Engineer: The target is a glycosyltransferase family protein from Microbacteriaceae.

Target sequence: MRSRGLDAGGYVTLVCRPIPENSILELVTAFSARPRGVRLAMVGDYLPDQDDYHRAVVDAASDEVVFLGSIYDPVELAALRFHGIGYLHGHTVGGTNPSLVEALAAGNPVVAHDNPYNRWVAGQAGLYFRDIPEATTAIDALLADATLRARLAAAARARHEEEFTWEHVAGQYEQLLLDVMARAAQMGAHT

Starting binder: SMTYPEIIRKELKELIKEAEEYQKNFKGDPNSEEGRILKEMLEILRDLLIQLDILKASGDPALDRVVRIIDNAKEPVKEFLNR

This is the structural model for those sequences.
């Protein structure tokens, strides 16, 4: 992380495919609403010359936002999460998400989009938002309150250890895959 | 020479690329059953690749399970994509 211009304890992360369904513009806008004294480390390929949504995200970003590109080395990504002080998770759809489980495993306090899936996974490790004002409030609270960060971090590690072990997550994905393959096979049989 | 997990990872990346090409060329209604299956299948495969990399790096024993899940899924997914 020092090779990327980040200091341990001086940043929060946002790690996702850079698509609108992951609430990236909302979170970047909320973070950029005022000076934070910390960085927002964006992982993913943002191509503003080729994608209008990526351009909108870059244009909304304050000078405290750092675009790191993709990180393919899982050891490097795990280190980035471990030394950060929070994780911003904007996914609005889907079930258990490996990126959210990875943040819990790293002991990250979470700011997450408020939906039943994110609430189930993150539980008491999360502060939840539905819009930009709520995201701004959650980010303000996370950054201002070291006691809250410590409580959320402990809750994140407990959640991972109790309910979202990697063996359990693998089982969930096996079932999802079996279900979709069964539907695919049924569709081929009936035209 | 490549280990079994490394072979499965390479094959998964190739499978994801094949599914993405299929989706790019898909001319049906994205809200049809075929369109929904394709979208769901891609999301699952991408998430399995993420899990594979996390588990390999950490040495978590769940790696063996994820490798077998992917290996078992290859042929059914290819059958869908080759329809």
């Amino acid at each position: 992380m020092r090779s990327r211009g980040l200091d341990a304890g001086g940043y929060v992360t946002l790690v996702c495919r850079p698509i609108p369904e992951n609430s990236i513009l909302e979170l970047v806008t909320a973070f950029s609403a005022r000076p934070r004294g910390v960085r927002l480390a964006m992982v993913g390929d943002y191509l503003p010359d080729q994608d209008d949504y990526h351009r909108a995200v870059v244009d909304a970003a304050s000078d405290e936002v750092v675009f790191l590109g993709s990180i393919y080395d899982p050891v490097e990504l795990a280190a980035l999460r471990f030394h950060g002080i929070g994780y911003l998770h904007g996914h609005t759809v889907g079930g258990t998400n490996p990126s959210l489980v990875e943040a819990l495993a790293a002991g990250n306090p979470v700011v997450a989009h408020d939906n039943p899936y994110n609430r189930w996974v993150a539980g008491q490790a999360g502060l939840y938002f539905r819009d930009i004002p709520e995201a701004t409030t959650a980010i303000d609270a996370l950054l201002a309150d070291a006691t809250l960060r410590a409580r959320l971090a402990a809750a994140a590690r407990a959640r991972h250890e109790e309910e979202f072990t990697w063996e359990h997550v693998a089982g969930q994905y096996e079932q999802l895959l079996l279900d979709v393959m069964a539907r695919a096979a049924q569709m081929g049989a009936h035209t | 020479s490549m280990t079994y997990p490394e072979i499965i990872r390479k094959e998964l990346k190739e499978l994801i690329k094949e599914a993405e090409e299929y989706q790019k060329n898909f001319k049906g209604d994205p809200n049809s059953e075929e369109g929904r299956i394709l979208k769901e299948m891609l999301e699952i495969l991408r998430d399995l690749l993420i899990q594979l990399d996390i588990l390999k790096a950490s040495g978590d024993p769940a790696l063996d399970r994820v490798v077998r899940i992917i290996d078992n899924a290859k042929e059914p997914v290819k059958e869908f994509l080759n329809r």

Analyst: All structures and outcomes here are computed, and none has experimental support.

Engineer: In the binder's second helix, I44 rests against target L176, L177 and V180, and L55 against W166. Is I44→W/L55→S predicted to help or hinder?

Analyst: A large hindrance, with no reliable binding pose. Tryptophan may crowd its patch, while serine offers W166 little hydrophobic surface. Either could be responsible.

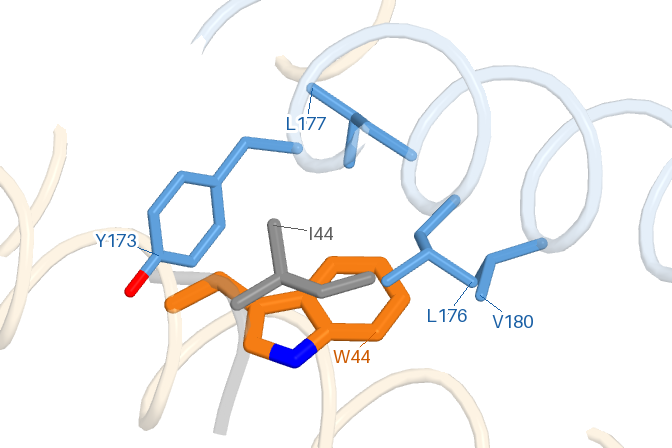
I44→W beside target Y173, L176, L177 and V180, with the old side chain gray, the new one orange and target residues blue. The close-ups each come from a single predicted structure, whose polar contacts are dashed; the text follows the consensus of the predictions, so the two can differ.

Engineer: Binder I54, on the same helix, contacts target E102 and W166. Does I54→R outperform the parent?

Analyst: It is predicted to do far worse, and no convincing complex forms. Despite the nearby glutamate, this spot probably needs compact hydrophobic packing.

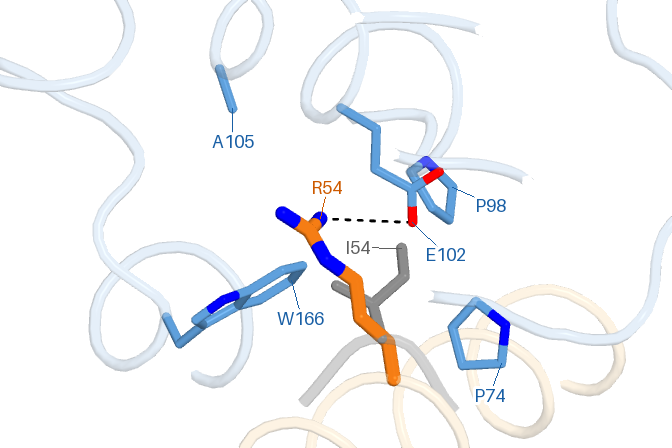
I54→R with target P74, P98, E102, A105 and W166.

Engineer: Binder E40 forms a salt bridge with target R183, and D53 touches target P74. Does E40→D/D53→L improve predicted binding?

Analyst: No, it worsens. D40 keeps the bridge, while L53 only grazes P74. Binder M41 gains target V180, but binder R46 and I50 lose target R17 and P98. The helix may shift, though neither mutation can be singled out.

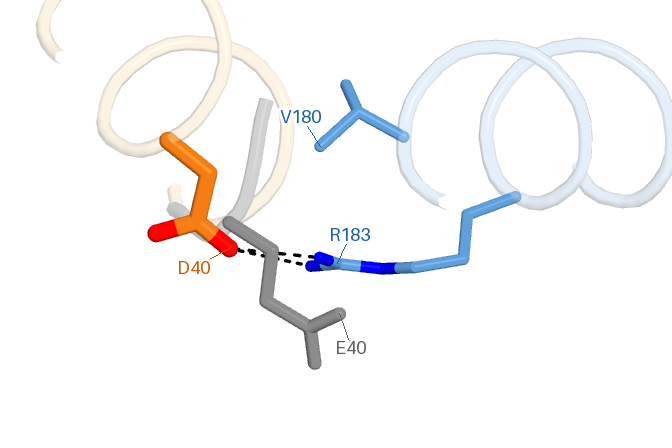
E40→D with target V180 and R183.

Engineer: On the binder's third helix, R65 bridges to target E167 and E174 and touches A170. Is R65→S a stronger or weaker candidate?

Analyst: Neither; the predictions are about level. Serine keeps only a hydrogen bond to E167, so those salt bridges seem dispensable.

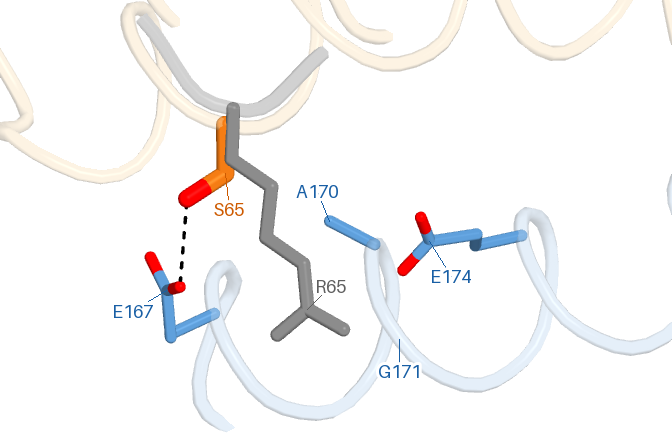
R65→S with target E167, A170, G171 and E174.

Engineer: Binder I50 lies against target P98, and binder P76 against target M181. Does I50→F/P76→Y tighten or loosen modelled binding?

Analyst: It loosens greatly, leaving no dependable pose. One or both aromatic rings may be too bulky.

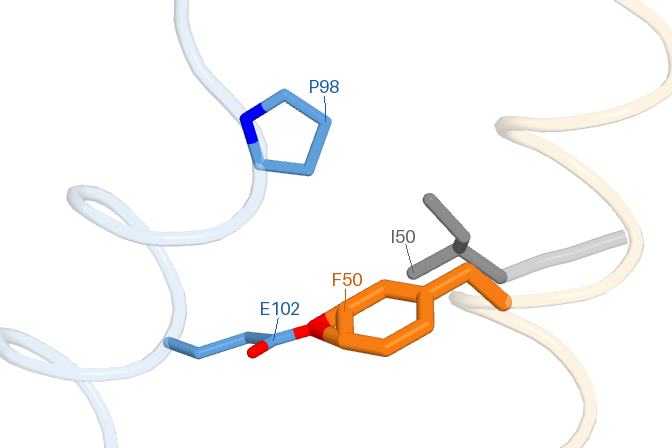
I50→F with target P98 and E102.

Engineer: Binder Q51, in the second helix, contacts target P98 and Y173. What's your verdict on Q51→R?

Analyst: A major predicted setback, without a trustworthy pose. A long, charged side chain likely fits poorly among those rings.

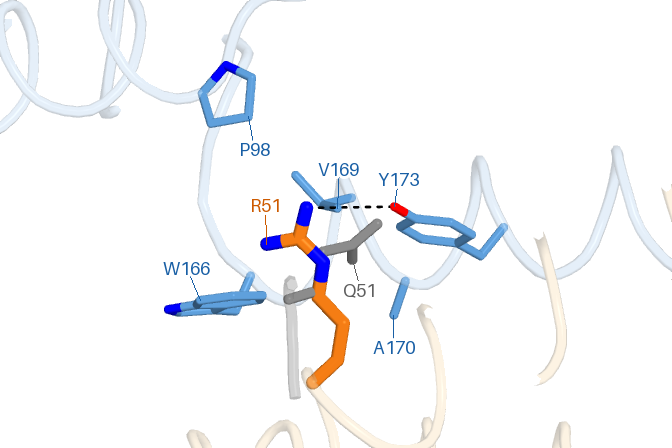
Q51→R with target P98, W166, V169, A170 and Y173.

Engineer: Binder A62, early in the third helix, sits against target W166 and E167. Does A62→R beat the parent?

Analyst: No, it is predicted to fall far behind, and its placement is uncertain. Arginine could in principle pair with E167, but probably lacks room.

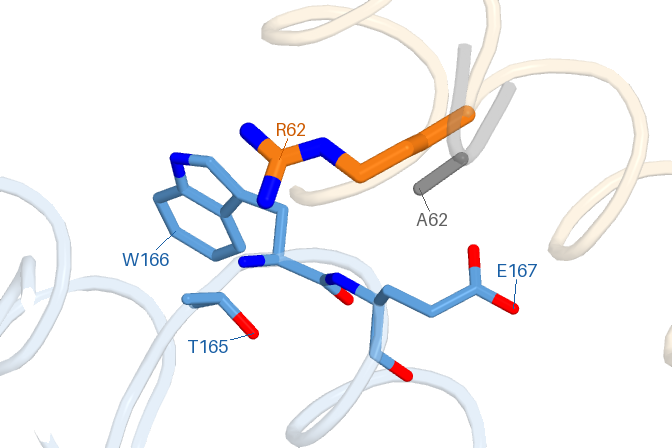
A62→R laid onto the parent's pose, with target T165, W166 and E167.

Engineer: Binder I37, early in the second helix, packs against target V180, R183 and A184. Does I37→H raise predicted binding?

Analyst: No, it drops sharply, with no credible pose. A polar ring seems a poor match for this largely nonpolar patch.

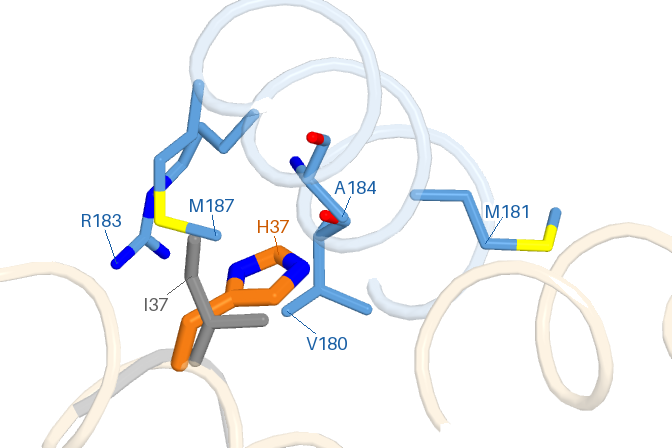
I37→H laid onto the parent's pose, with target V180, M181, R183, A184 and M187.

Engineer: The binder's loop residue D60 touches target W166, and its third-helix A73 touches target L177. Is D60→S/A73→G stronger or weaker?

Analyst: Weaker, by prediction. S60 makes no lasting contact, and G73 hardly reaches L177. Binder P61 gains target W120, while binder R46 and D47 lose target R17 and P98. Reduced packing or glycine's helix-loosening tendency could contribute, but the mutations aren't separated.

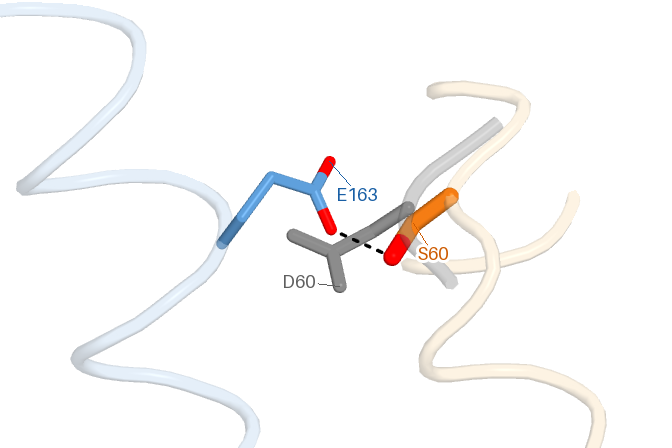
D60→S near target E163, with the parent laid onto the new pose.

Engineer: The binder's last residue, R83, brushes target M187 and G188. Does R83→K tighten or loosen things?

Analyst: Seemingly neither, in the prediction. Lysine keeps the charge and skims M187, so little changes at this edge.

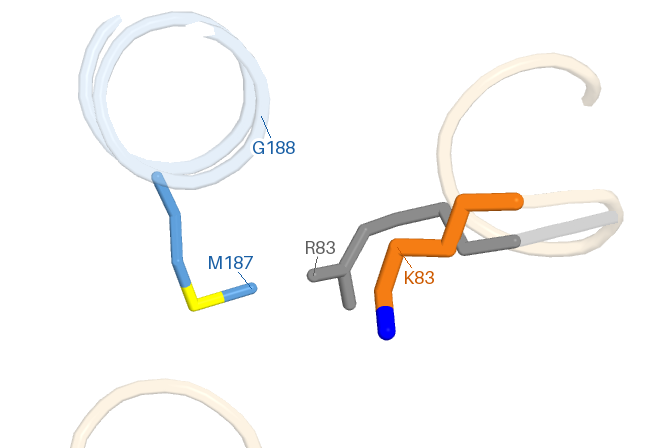
R83→K with target M187 and G188.

Engineer: Binder E33 forms a salt bridge with target R183, and D53 touches target P74. Is E33→D/D53→L a help or a hindrance?

Analyst: A predicted hindrance. The shorter D33 loses the bridge and just brushes target M187, while L53 packs against P74. The lost bridge may matter, but both variants carrying D53→L do worse, so it is also suspect.

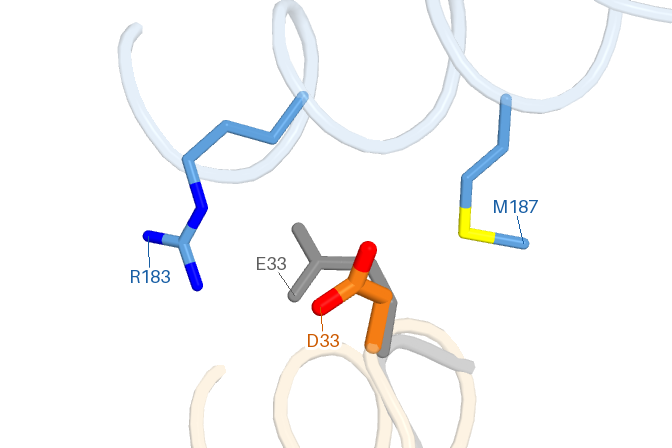
E33→D with target R183 and M187.

Engineer: Binder Y4, in the first helix, has no steady target contact, and M41, in the second, grazes target V180. Does Y4→R/M41→L outperform the parent?

Analyst: Yes, predicted binding improves, and this becomes the parent. R4 still makes no lasting contact, while L41 lightly touches target L177, V180 and M181. Leucine may suit that hydrophobic strip, but such faint contacts don't establish which mutation helps.

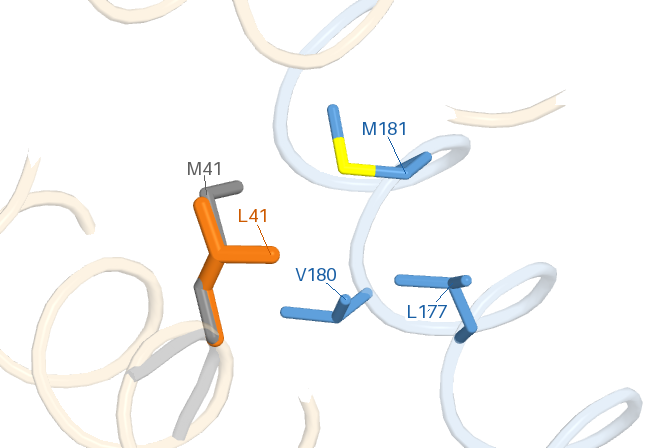
M41→L with target L177, V180 and M181.

Engineer: In this parent, I37 contacts target V180, R183, A184 and M187. Does I37→V improve predicted binding?

Analyst: No, it stays about the same, so I37 remains. Valine loses V180 but keeps the others, and binder F80 gains target M187. A smaller branched hydrophobe apparently suffices.

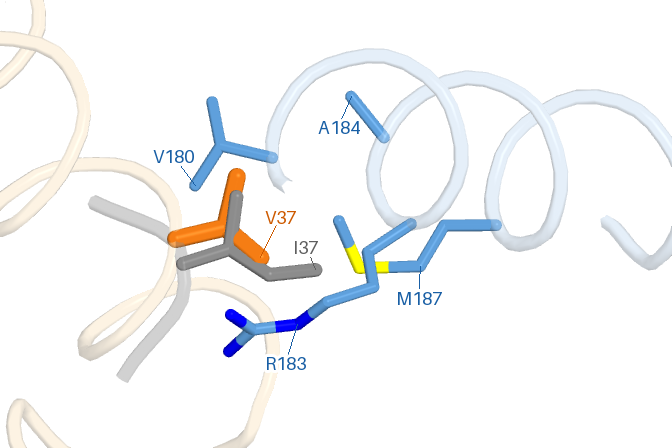
I37→V with target V180, R183, A184 and M187.

Engineer: At that same site, is I37→K stronger or weaker?

Analyst: Far weaker in the prediction, with no settled pose. Lysine would put positive charge beside target R183. Together with histidine and valine, this suggests the site needs an aliphatic residue.

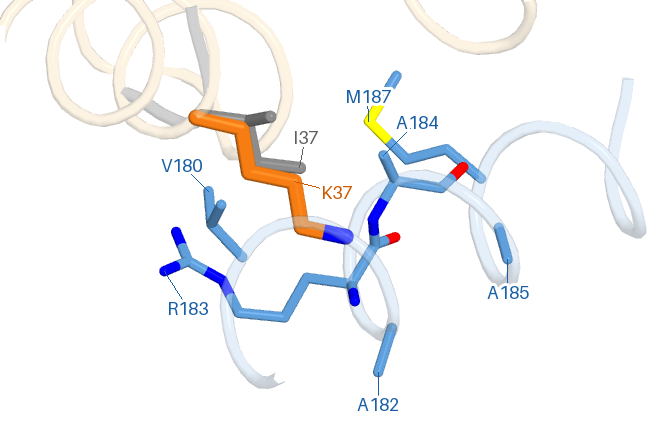
I37→K laid onto the parent's pose, with target V180, A182, R183, A184, A185 and M187.

Engineer: Binder Q51 still touches target P98 and Y173. Does Q51→I tighten or loosen modelled binding?

Analyst: It tightens greatly, and the mutation is kept. Isoleucine retains both contacts and adds target W166, while binder L48 gains target Y173. These rings likely favor a compact hydrophobe, which also fits arginine's poor showing.

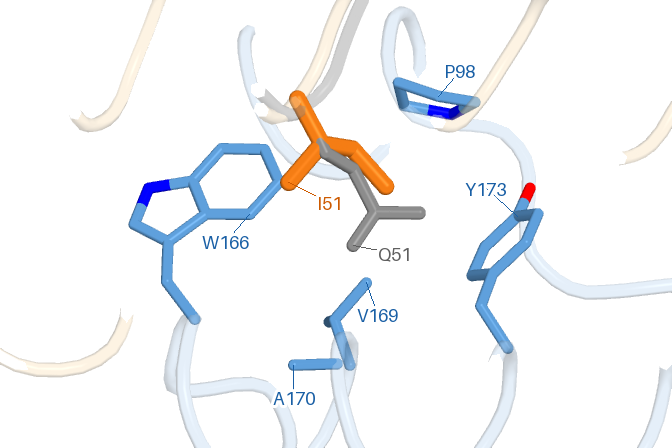
Q51→I with target P98, W166, V169, A170 and Y173.

Engineer: Which design is best overall?

Analyst: The one carrying Y4→R/M41→L/Q51→I. It is predicted to bind far better than the starting design, with a confidently modelled interface.

Final binder: SMTRPEIIRKELKELIKEAEEYQKNFKGDPNSEEGRILKELLEILRDLLIILDILKASGDPALDRVVRIIDNAKEPVKEFLNR

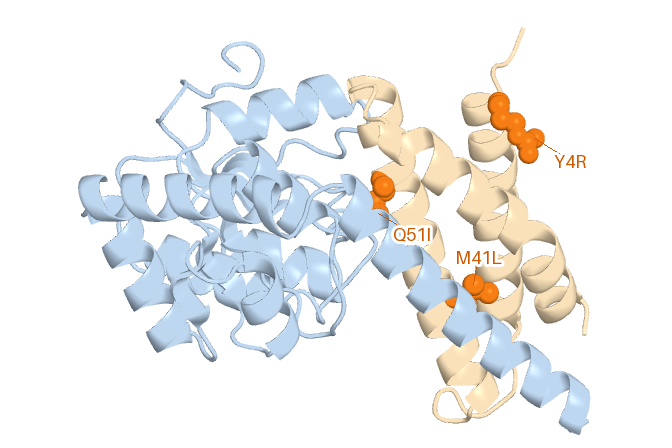
The final complex, with the target pale blue, the binder pale orange and the changed side chains as orange spheres.

Engineer: What does this target want from a binder?

Analyst: The predictions favor hydrophobic packing from the second and third helices. The clearest preferences are isoleucine at binder 51 and 54, around target W166, and isoleucine or valine at 37, by target A184. Binder 62 seems to need something small. Binder L41, I44, I50, L55, A73 and P76 extend the packing, though their evidence comes from paired mutations.

Binder 65 tolerates serine and 83 tolerates lysine, while E33, E40 and D53 are safest retained. The predictions disfavor arginine at 51, 54 or 62, histidine or lysine at 37, and, less certainly, large aromatics at 44, 50 or 76. An acidic target residue nearby is not reason enough to put positive charge into a packed site.